# Tuning a nanobody against glycine cleavage system H protein

A lysine at the tip of a loop is the landmark of this site. In the target, bacterial glycine cleavage system H protein, it is the residue that carries the lipoyl cofactor.

Target sequence: MSDKKYSREHEWVETGADGIATIGITVHAQDALGDVVFVDLPEVGRVLAAGEVAGVVESVKAAADVYAPLSGEVTEVNEGLRNDPSLANSDPLGAGWFFRVRPSAPDEFGTLLDEPGYAEFVKSAS

Starting nanobody (VHH) sequence: QVQLVESGGGLVQAGGSLRLSCTASGYTLRIRSMAWYRQAPGKERELVAAIFRSGKTYYADSVKGRFTISRDNTKNTVSLQMDSLKPEDTAVYYCNARAKEDRSWLADTFWGQGTQVTVSS

A model of the two together, with the target as the first chain:
């Protein structure tokens, strides 16, 4: 059973058995954005620093930055999401993933919230 | 606050060209992206083209190769060059800007009043 981790910028992170981290936006984030019409994804091969803006998500209603929750090199981006941005709304935790990185600083995982911590963060921020 | 003023709409024959312009004023240093949306009668507003602070651009499939978005970094002006216009491009075109105050997660959204583009056959 994999544990998703969460940033205070409303990204989720899930690390596979190969150590590659998959990143997307949370259910809370897509709900606040409304219907997503465009995503700007990082280029494959780009080296990100944690906290760096990696992309943008745009809806008719709103826009938000997508930050890198971890430092690492971008290994893959979700072309399916680029072609159909509504996946960010319909399946934000699965098919609506944004990009993948190879983490370069494993100690950064300790900075992320677990699911209960993120739920409490969202509740207290409202 | 950001204010947006569009210009350049009008009536043009199919195959023709128009250039839309949108000038932003106010707290323009915080603008993260500017875009053109359009809305035809009875349809939902759709994203046509966007340009981000990084210089990256986006185009809807229906306009790729025919439309070009550009930004004048010194004047906070975004333009949409529309070539090879078709009757299905007929719509009200809206300038859009997203601006982010300090630590707010969501960017504020600003819209222009719209400018009519009509492409006759």

Every structure and binding outcome here is computed rather than measured. Residues are numbered sequentially along each chain, not by an antibody scheme.

On the target, that lysine is K61, flanked by V60 and A62. Nearby strands present acidic D40, E58 and D65 among nonpolar V37, F38, V56, A63 and A64, while a helix contributes A29, A32 and L33. The starting binder, our first baseline, places its CDR2 loop against target F38 and D40 and runs CDR3 past the lysine loop and the helix. Mutations always refer to the binder.

## Design 1: F52→Y + R98→L + L106→I

Compared with the baseline, F52→Y + R98→L + L106→I is predicted to reduce affinity for the target.

In the baseline, binder R98 in CDR3 forms a salt bridge with target E58 and a hydrogen bond to the S59 backbone. Binder F52 in CDR2 rests on target F38 and E58, and binder L106 on target A32, L33 and A62. The variant cannot be placed reliably, so its contacts are unknown. Leucine cannot supply arginine's polar bonds, a plausible cost, though the other mutations may contribute. The baseline stays.

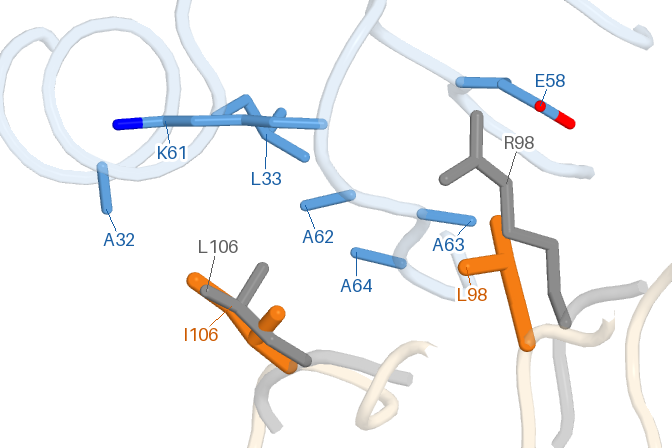
R98→L and L106→I near target L33, E58 and A62, with old side chains in gray, new ones in orange and target residues in blue. Only one of the repeated predictions is pictured each time, with dashes for its possible hydrogen bonds; the text counts only contacts that most of the models share.

## Design 2: W105→F + A107→Y

The modeled complex suggests that W105→F + A107→Y greatly tightens binding relative to the baseline.

Both positions lie in CDR3. Binder F105 keeps the tryptophan's contacts with target H10, A29, A32 and A64, but gives up L33 and a hydrogen bond to the E9 backbone. Binder Y107 retains alanine's packing and backbone hydrogen bond with target A63, extends over V56, A64 and D65, and hydrogen-bonds to D65. Elsewhere, target E58 switches its hydrogen bond from binder S33 to Y37.

A ring tipped with a hydroxyl seems well suited to a nonpolar patch edged by an acid, although the two mutations' effects cannot be separated. Both are carried forward.

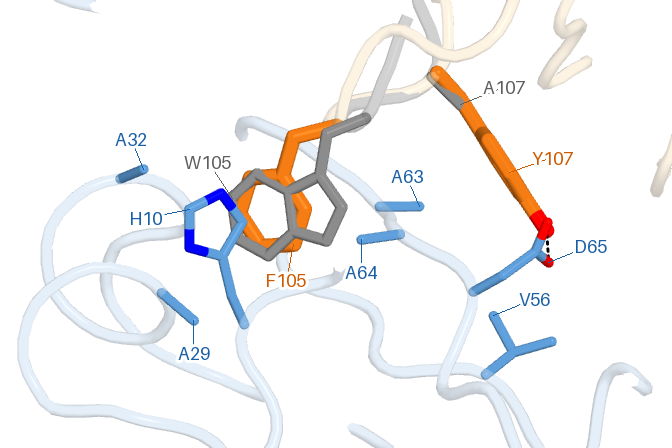
W105→F and A107→Y with target H10, A29, A32, V56 and A63 through D65.

## Design 3: T28→S + G55→D + T109→Q

With T28→S + G55→D + T109→Q on the binder, predicted binding is sharply up against the baseline.

In that baseline, binder T109 in CDR3 only grazes target K61, whereas the longer Q109 hydrogen-bonds to its backbone. Binder positions 28 in CDR1 and 55 in CDR2 have no stable contact before or after. Neighbors also adjust: binder S33 regains target E58, and binder Y37 moves its hydrogen bond to the backbone of target V60, which binder L47 now touches.

A better fit around the lysine loop may explain the gain, but no single mutation can claim it. All three enter the baseline.

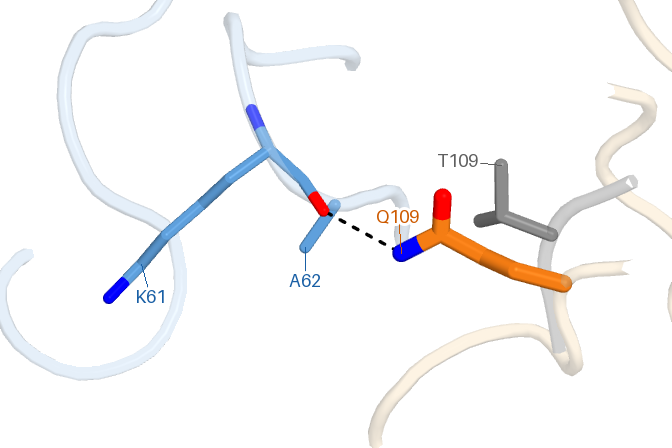
T109→Q beside target K61 and A62.

## Design 4: F105→V + L106→N

F105→V + L106→N is predicted to reduce affinity greatly compared with the baseline.

Binder F105 by now covers target H10, A29, A32, L33 and A64, and binder L106 lies against target L33 and A62. No dependable pose emerges for the variant. Valine offers less surface than a ring and asparagine is polar, so together they probably match this largely nonpolar patch poorly. Neither is kept.

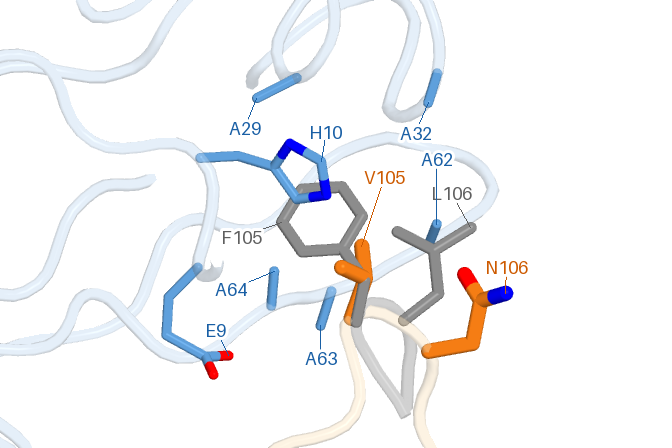
F105→V and L106→N near target H10, A29, A32, A62 and A64.

## Design 5: S54→G

The model suggests that S54→G tightens binding versus the baseline.

Neither residue at this CDR2 position makes lasting contact with the target, but neighboring binder R53 gains packing against target D40. Glycine permits backbone angles that serine disfavors, which may let the loop settle closer. As the only mutation, it earns the credit and is carried forward.

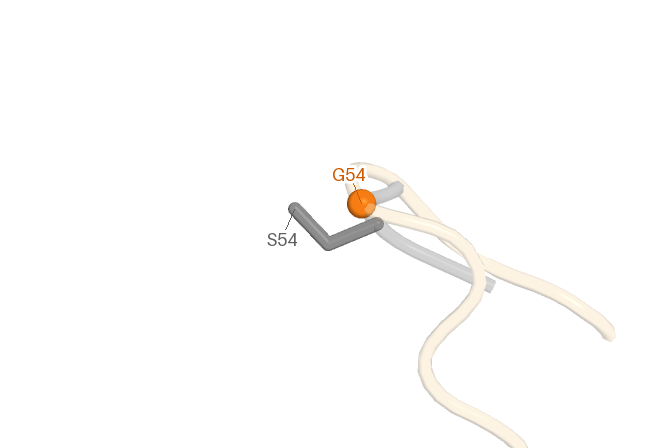
S54→G, with no target residue close enough to be drawn.

## Design 6: A99→G + F105→W + Y107→A

With A99→G + F105→W + Y107→A, computed binding is down from the baseline.

Binder A107 keeps its hold on target A63 but loses V56, A64 and D65. Binder W105 occupies the phenylalanine's patch without touching target L33, and CDR3 position 99 makes no steady contact either way. Binder R32 picks up a salt bridge with target D65, apparently too little to offset the lost packing. The baseline is unchanged.

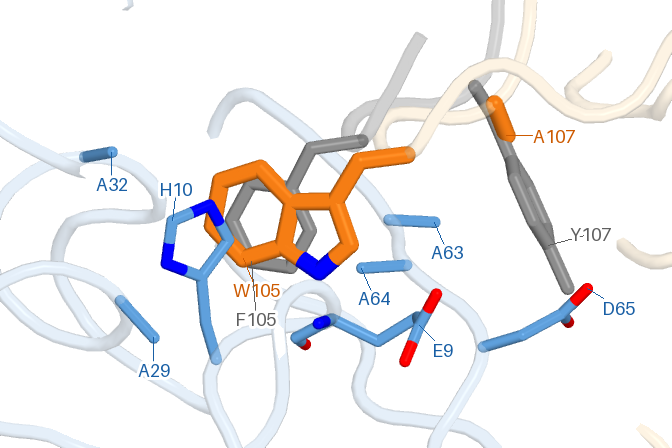
F105→W and Y107→A with target H10, A29, A32 and A63 through D65.

## Design 7: R98→H + L106→S + Y107→N

Relative to the baseline, R98→H + L106→S + Y107→N is predicted to cut affinity severely.

Baseline R98 pairs with target E58 and hydrogen-bonds to the backbone of S59, V60 and A62. Histidine, shorter and mostly neutral, is unlikely to do the same. Serine and asparagine also remove the bulk that binder L106 lays on target L33 and A62, and that binder Y107 lays on the target's strands. These reasons remain inferences, since the variant has no trustworthy pose. The mutations are dropped.

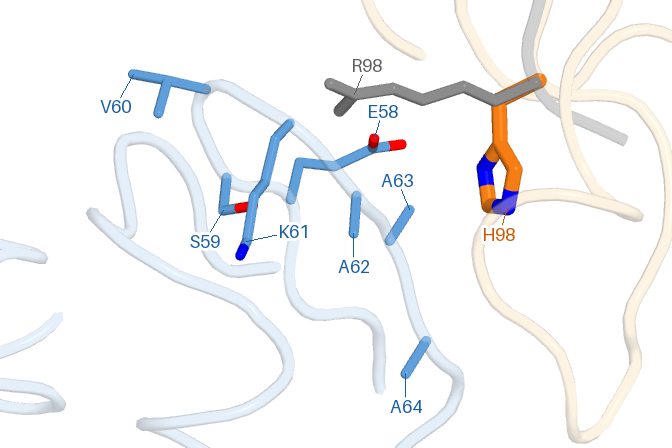
R98→H, with the variant laid onto the earlier design's pose, beside target E58 through A64.

## Design 8: L29→S + R53→I + E101→L

The modeled complex suggests that L29→S + R53→I + E101→L binds more tightly than the baseline.

Binder R53 in CDR2 has a salt bridge with target D40. Isoleucine gives this up, still touches D40 and adds target F38, a natural partner for a hydrocarbon side chain. Binder K100 also loses its salt bridge with target D65, so predicted binding can improve even as charge pairs disappear. Binder positions 29 in CDR1 and 101 in CDR3 show no persistent contact, though they could act indirectly. All three mutations join the baseline.

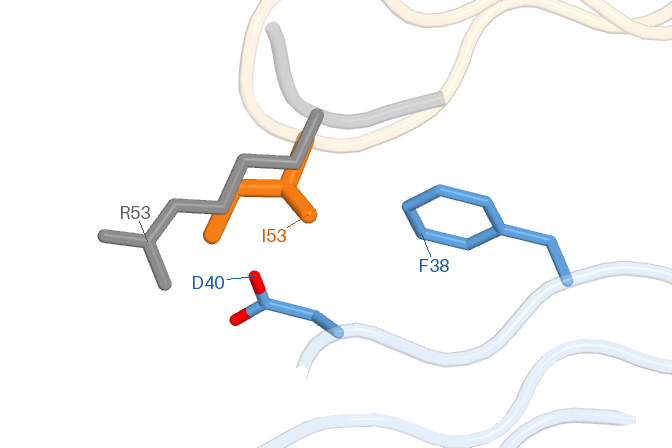
R53→I beside target F38 and D40.

## Design 9: F105→W + Y107→A

With F105→W + Y107→A on the binder, expected binding falls below the baseline.

This reverses design 2. Binder W105 recovers its hydrogen bond to the target E9 backbone but misses L33, while binder A107 reaches only target A63. Between them, binder L106 loses target L33 and A62. The F105 and Y107 pair thus appears to help seat this whole stretch of CDR3, and it stays.

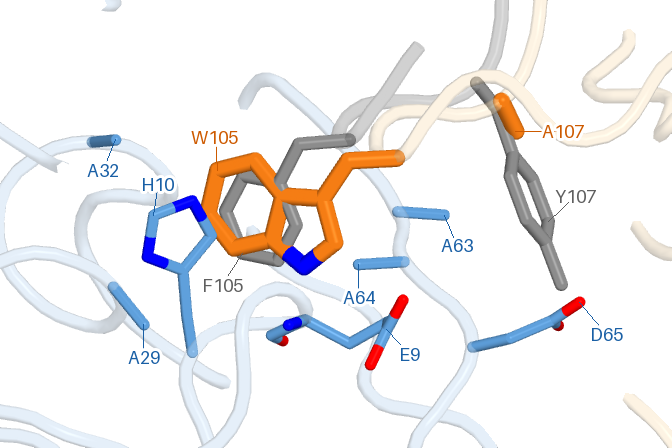
F105→W and Y107→A near target E9, H10, A29, A32 and A63 through D65.

## Design 10: I53→R + R103→G + Y107→G

I53→R + R103→G + Y107→G is predicted to leave affinity far below the baseline's.

Binder R53 restores the salt bridge with target D40 at the expense of F38. Binder G107 merely brushes target A63, lacking the tyrosine's packing and even the backbone hydrogen bond that alanine preserves. Binder position 103 has no stable contact in either form. Removing the ring while making CDR3 more flexible with two glycines may account for the large loss. The baseline stands.

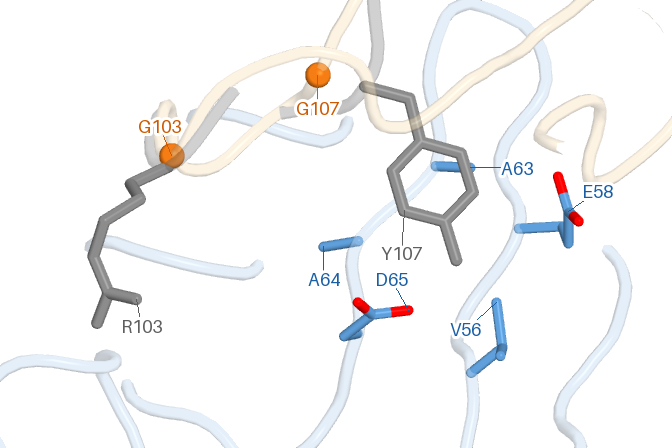
Y107→G and R103→G with target V56, E58 and A63 through D65.

## Design 11: F52→S + Y58→L + Y107→T

Modeling suggests that F52→S + Y58→L + Y107→T greatly loosens binding versus the baseline.

In the baseline's CDR2, F52 covers target V37, F38 and E58, and binder Y58 leans on target V37. In CDR3, Y107 spans target V56 and A63 through D65. Smaller side chains probably leave both areas poorly covered, but the variant's placement is too uncertain to show this. None of the mutations is retained.

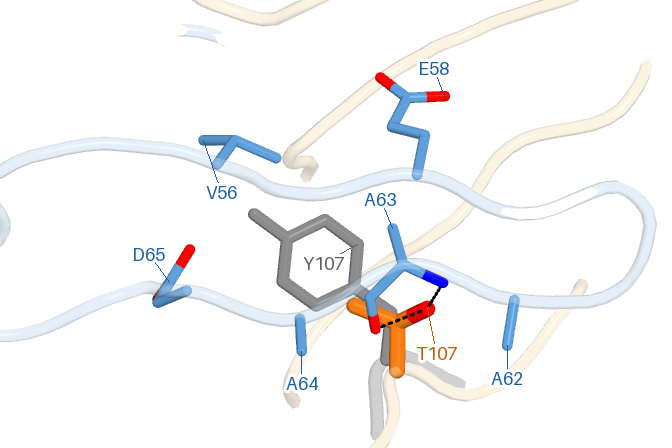
Y107→T near target V56, E58 and A62 through D65.

## Design 12: Y58→S

With Y58→S alone, predicted binding is down against the baseline.

Binder Y58 packs against target V37, which serine scarcely reaches. No other contact changes, so this small nonpolar contact from CDR2 appears to be worth having. Tyrosine stays.

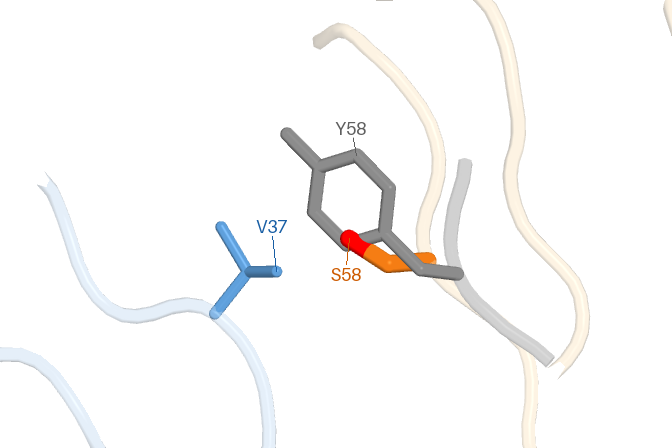
Y58→S beside target V37.

## Design 13: F105→E

Compared with the baseline, F105→E is predicted to reduce affinity.

Binder E105 hydrogen-bonds to target H10 but loses the ring's packing on H10, A29, A32, L33 and A64. Binder L106 also slips off target L33, while binder K100 regains its salt bridge with target D65. The new polar bonds seem unable to pay for replacing a ring with a charge on a mostly nonpolar surface. Phenylalanine stays.

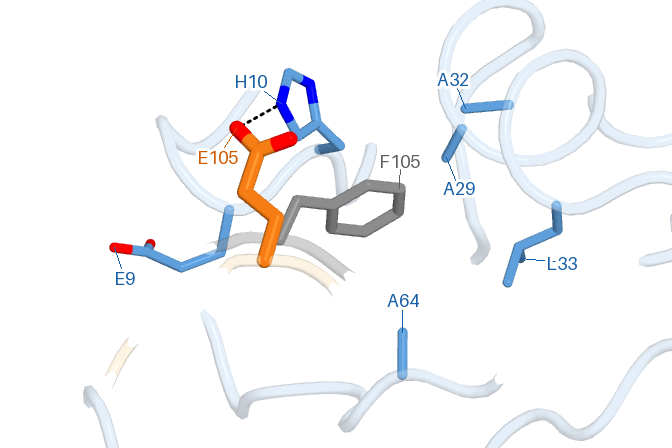
F105→E with target E9, H10, A29, A32, L33 and A64.

## Design 14: F52→Y + K56→Y + Y107→L

The modeled complex suggests that F52→Y + K56→Y + Y107→L loosens binding relative to the baseline.

The CDR2 contacts persist, with binder Y52 on target V37, F38 and E58, and binder Y56 on target F38. Binder L107 holds target A63 but loses V56, A64 and D65, including the D65 hydrogen bond. That makes position 107 the likeliest cause, though it is not tested alone. The baseline is retained.

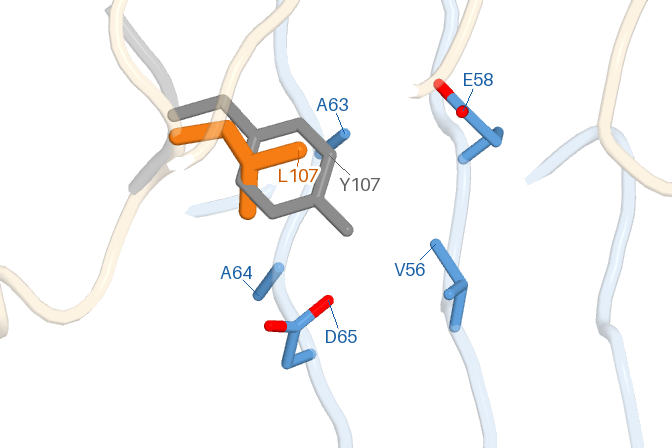
Y107→L near target V56, E58 and A63 through D65.

## Design 15: F52→V + K56→S + F105→Y

With F52→V + K56→S + F105→Y, computed binding is steeply down from the baseline.

Binder V52 keeps target F38 and E58 but loses V37. Binder S56 still touches target F38, whereas binder I53 no longer does. Binder Y105 keeps target H10, A29 and A64 but loses A32 and L33. Thinner CDR2 packing and an added hydroxyl by the nonpolar helix face may both contribute. These mutations are not adopted.

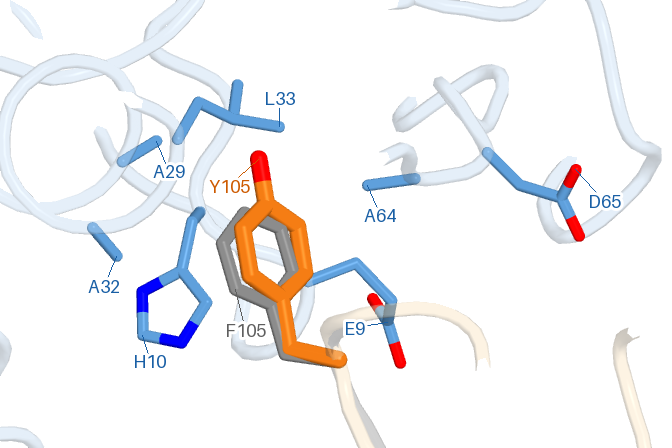
F105→Y with target H10, A29, A32, L33 and A64.

## The resulting nanobody

The best design overall is design 8, predicted to bind far more tightly than the start, with a confidently modeled interface. It carries T28→S + L29→S + R53→I + S54→G + G55→D + E101→L + W105→F + A107→Y + T109→Q.

Final sequence: QVQLVESGGGLVQAGGSLRLSCTASGYSSRIRSMAWYRQAPGKERELVAAIFIGDKTYYADSVKGRFTISRDNTKNTVSLQMDSLKPEDTAVYYCNARAKLDRSFLYDQFWGQGTQVTVSS

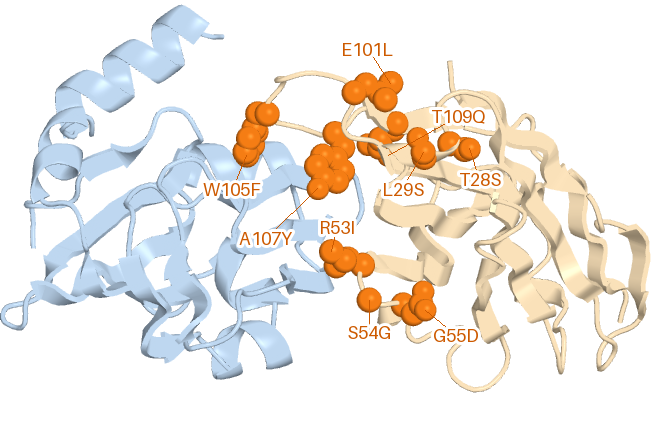
The whole final complex, with the target in pale blue, the binder in pale orange and side chains that differ from the start as orange spheres.

## What this target wants from a binder

The predictions favor a CDR3 that covers the target's nonpolar surface. Binder F105 fits the patch around target H10 and the helix, and binder L106 bridges target L33 and A62. Binder Y107 combines broad packing with hydrogen bonds to target A63 and D65.

Around the lysine loop, they favor polar side chains that reach the target's backbone: binder R98, Q109 and framework Y37, with R98 and S33 also engaging target E58. Over target V37 and F38, they favor a CDR2 with aromatic F52 and Y58 and nonpolar I53, followed by glycine at 54.

They disfavor a negative charge at binder position 105 and a small side chain at 58, each tested alone. On the less direct evidence of combined mutations, they also disfavor replacing R98 or Y107, shrinking F52, making L106 polar, or exchanging F105 for another ring. In these models, an extra salt bridge does not make up for lost aromatic packing.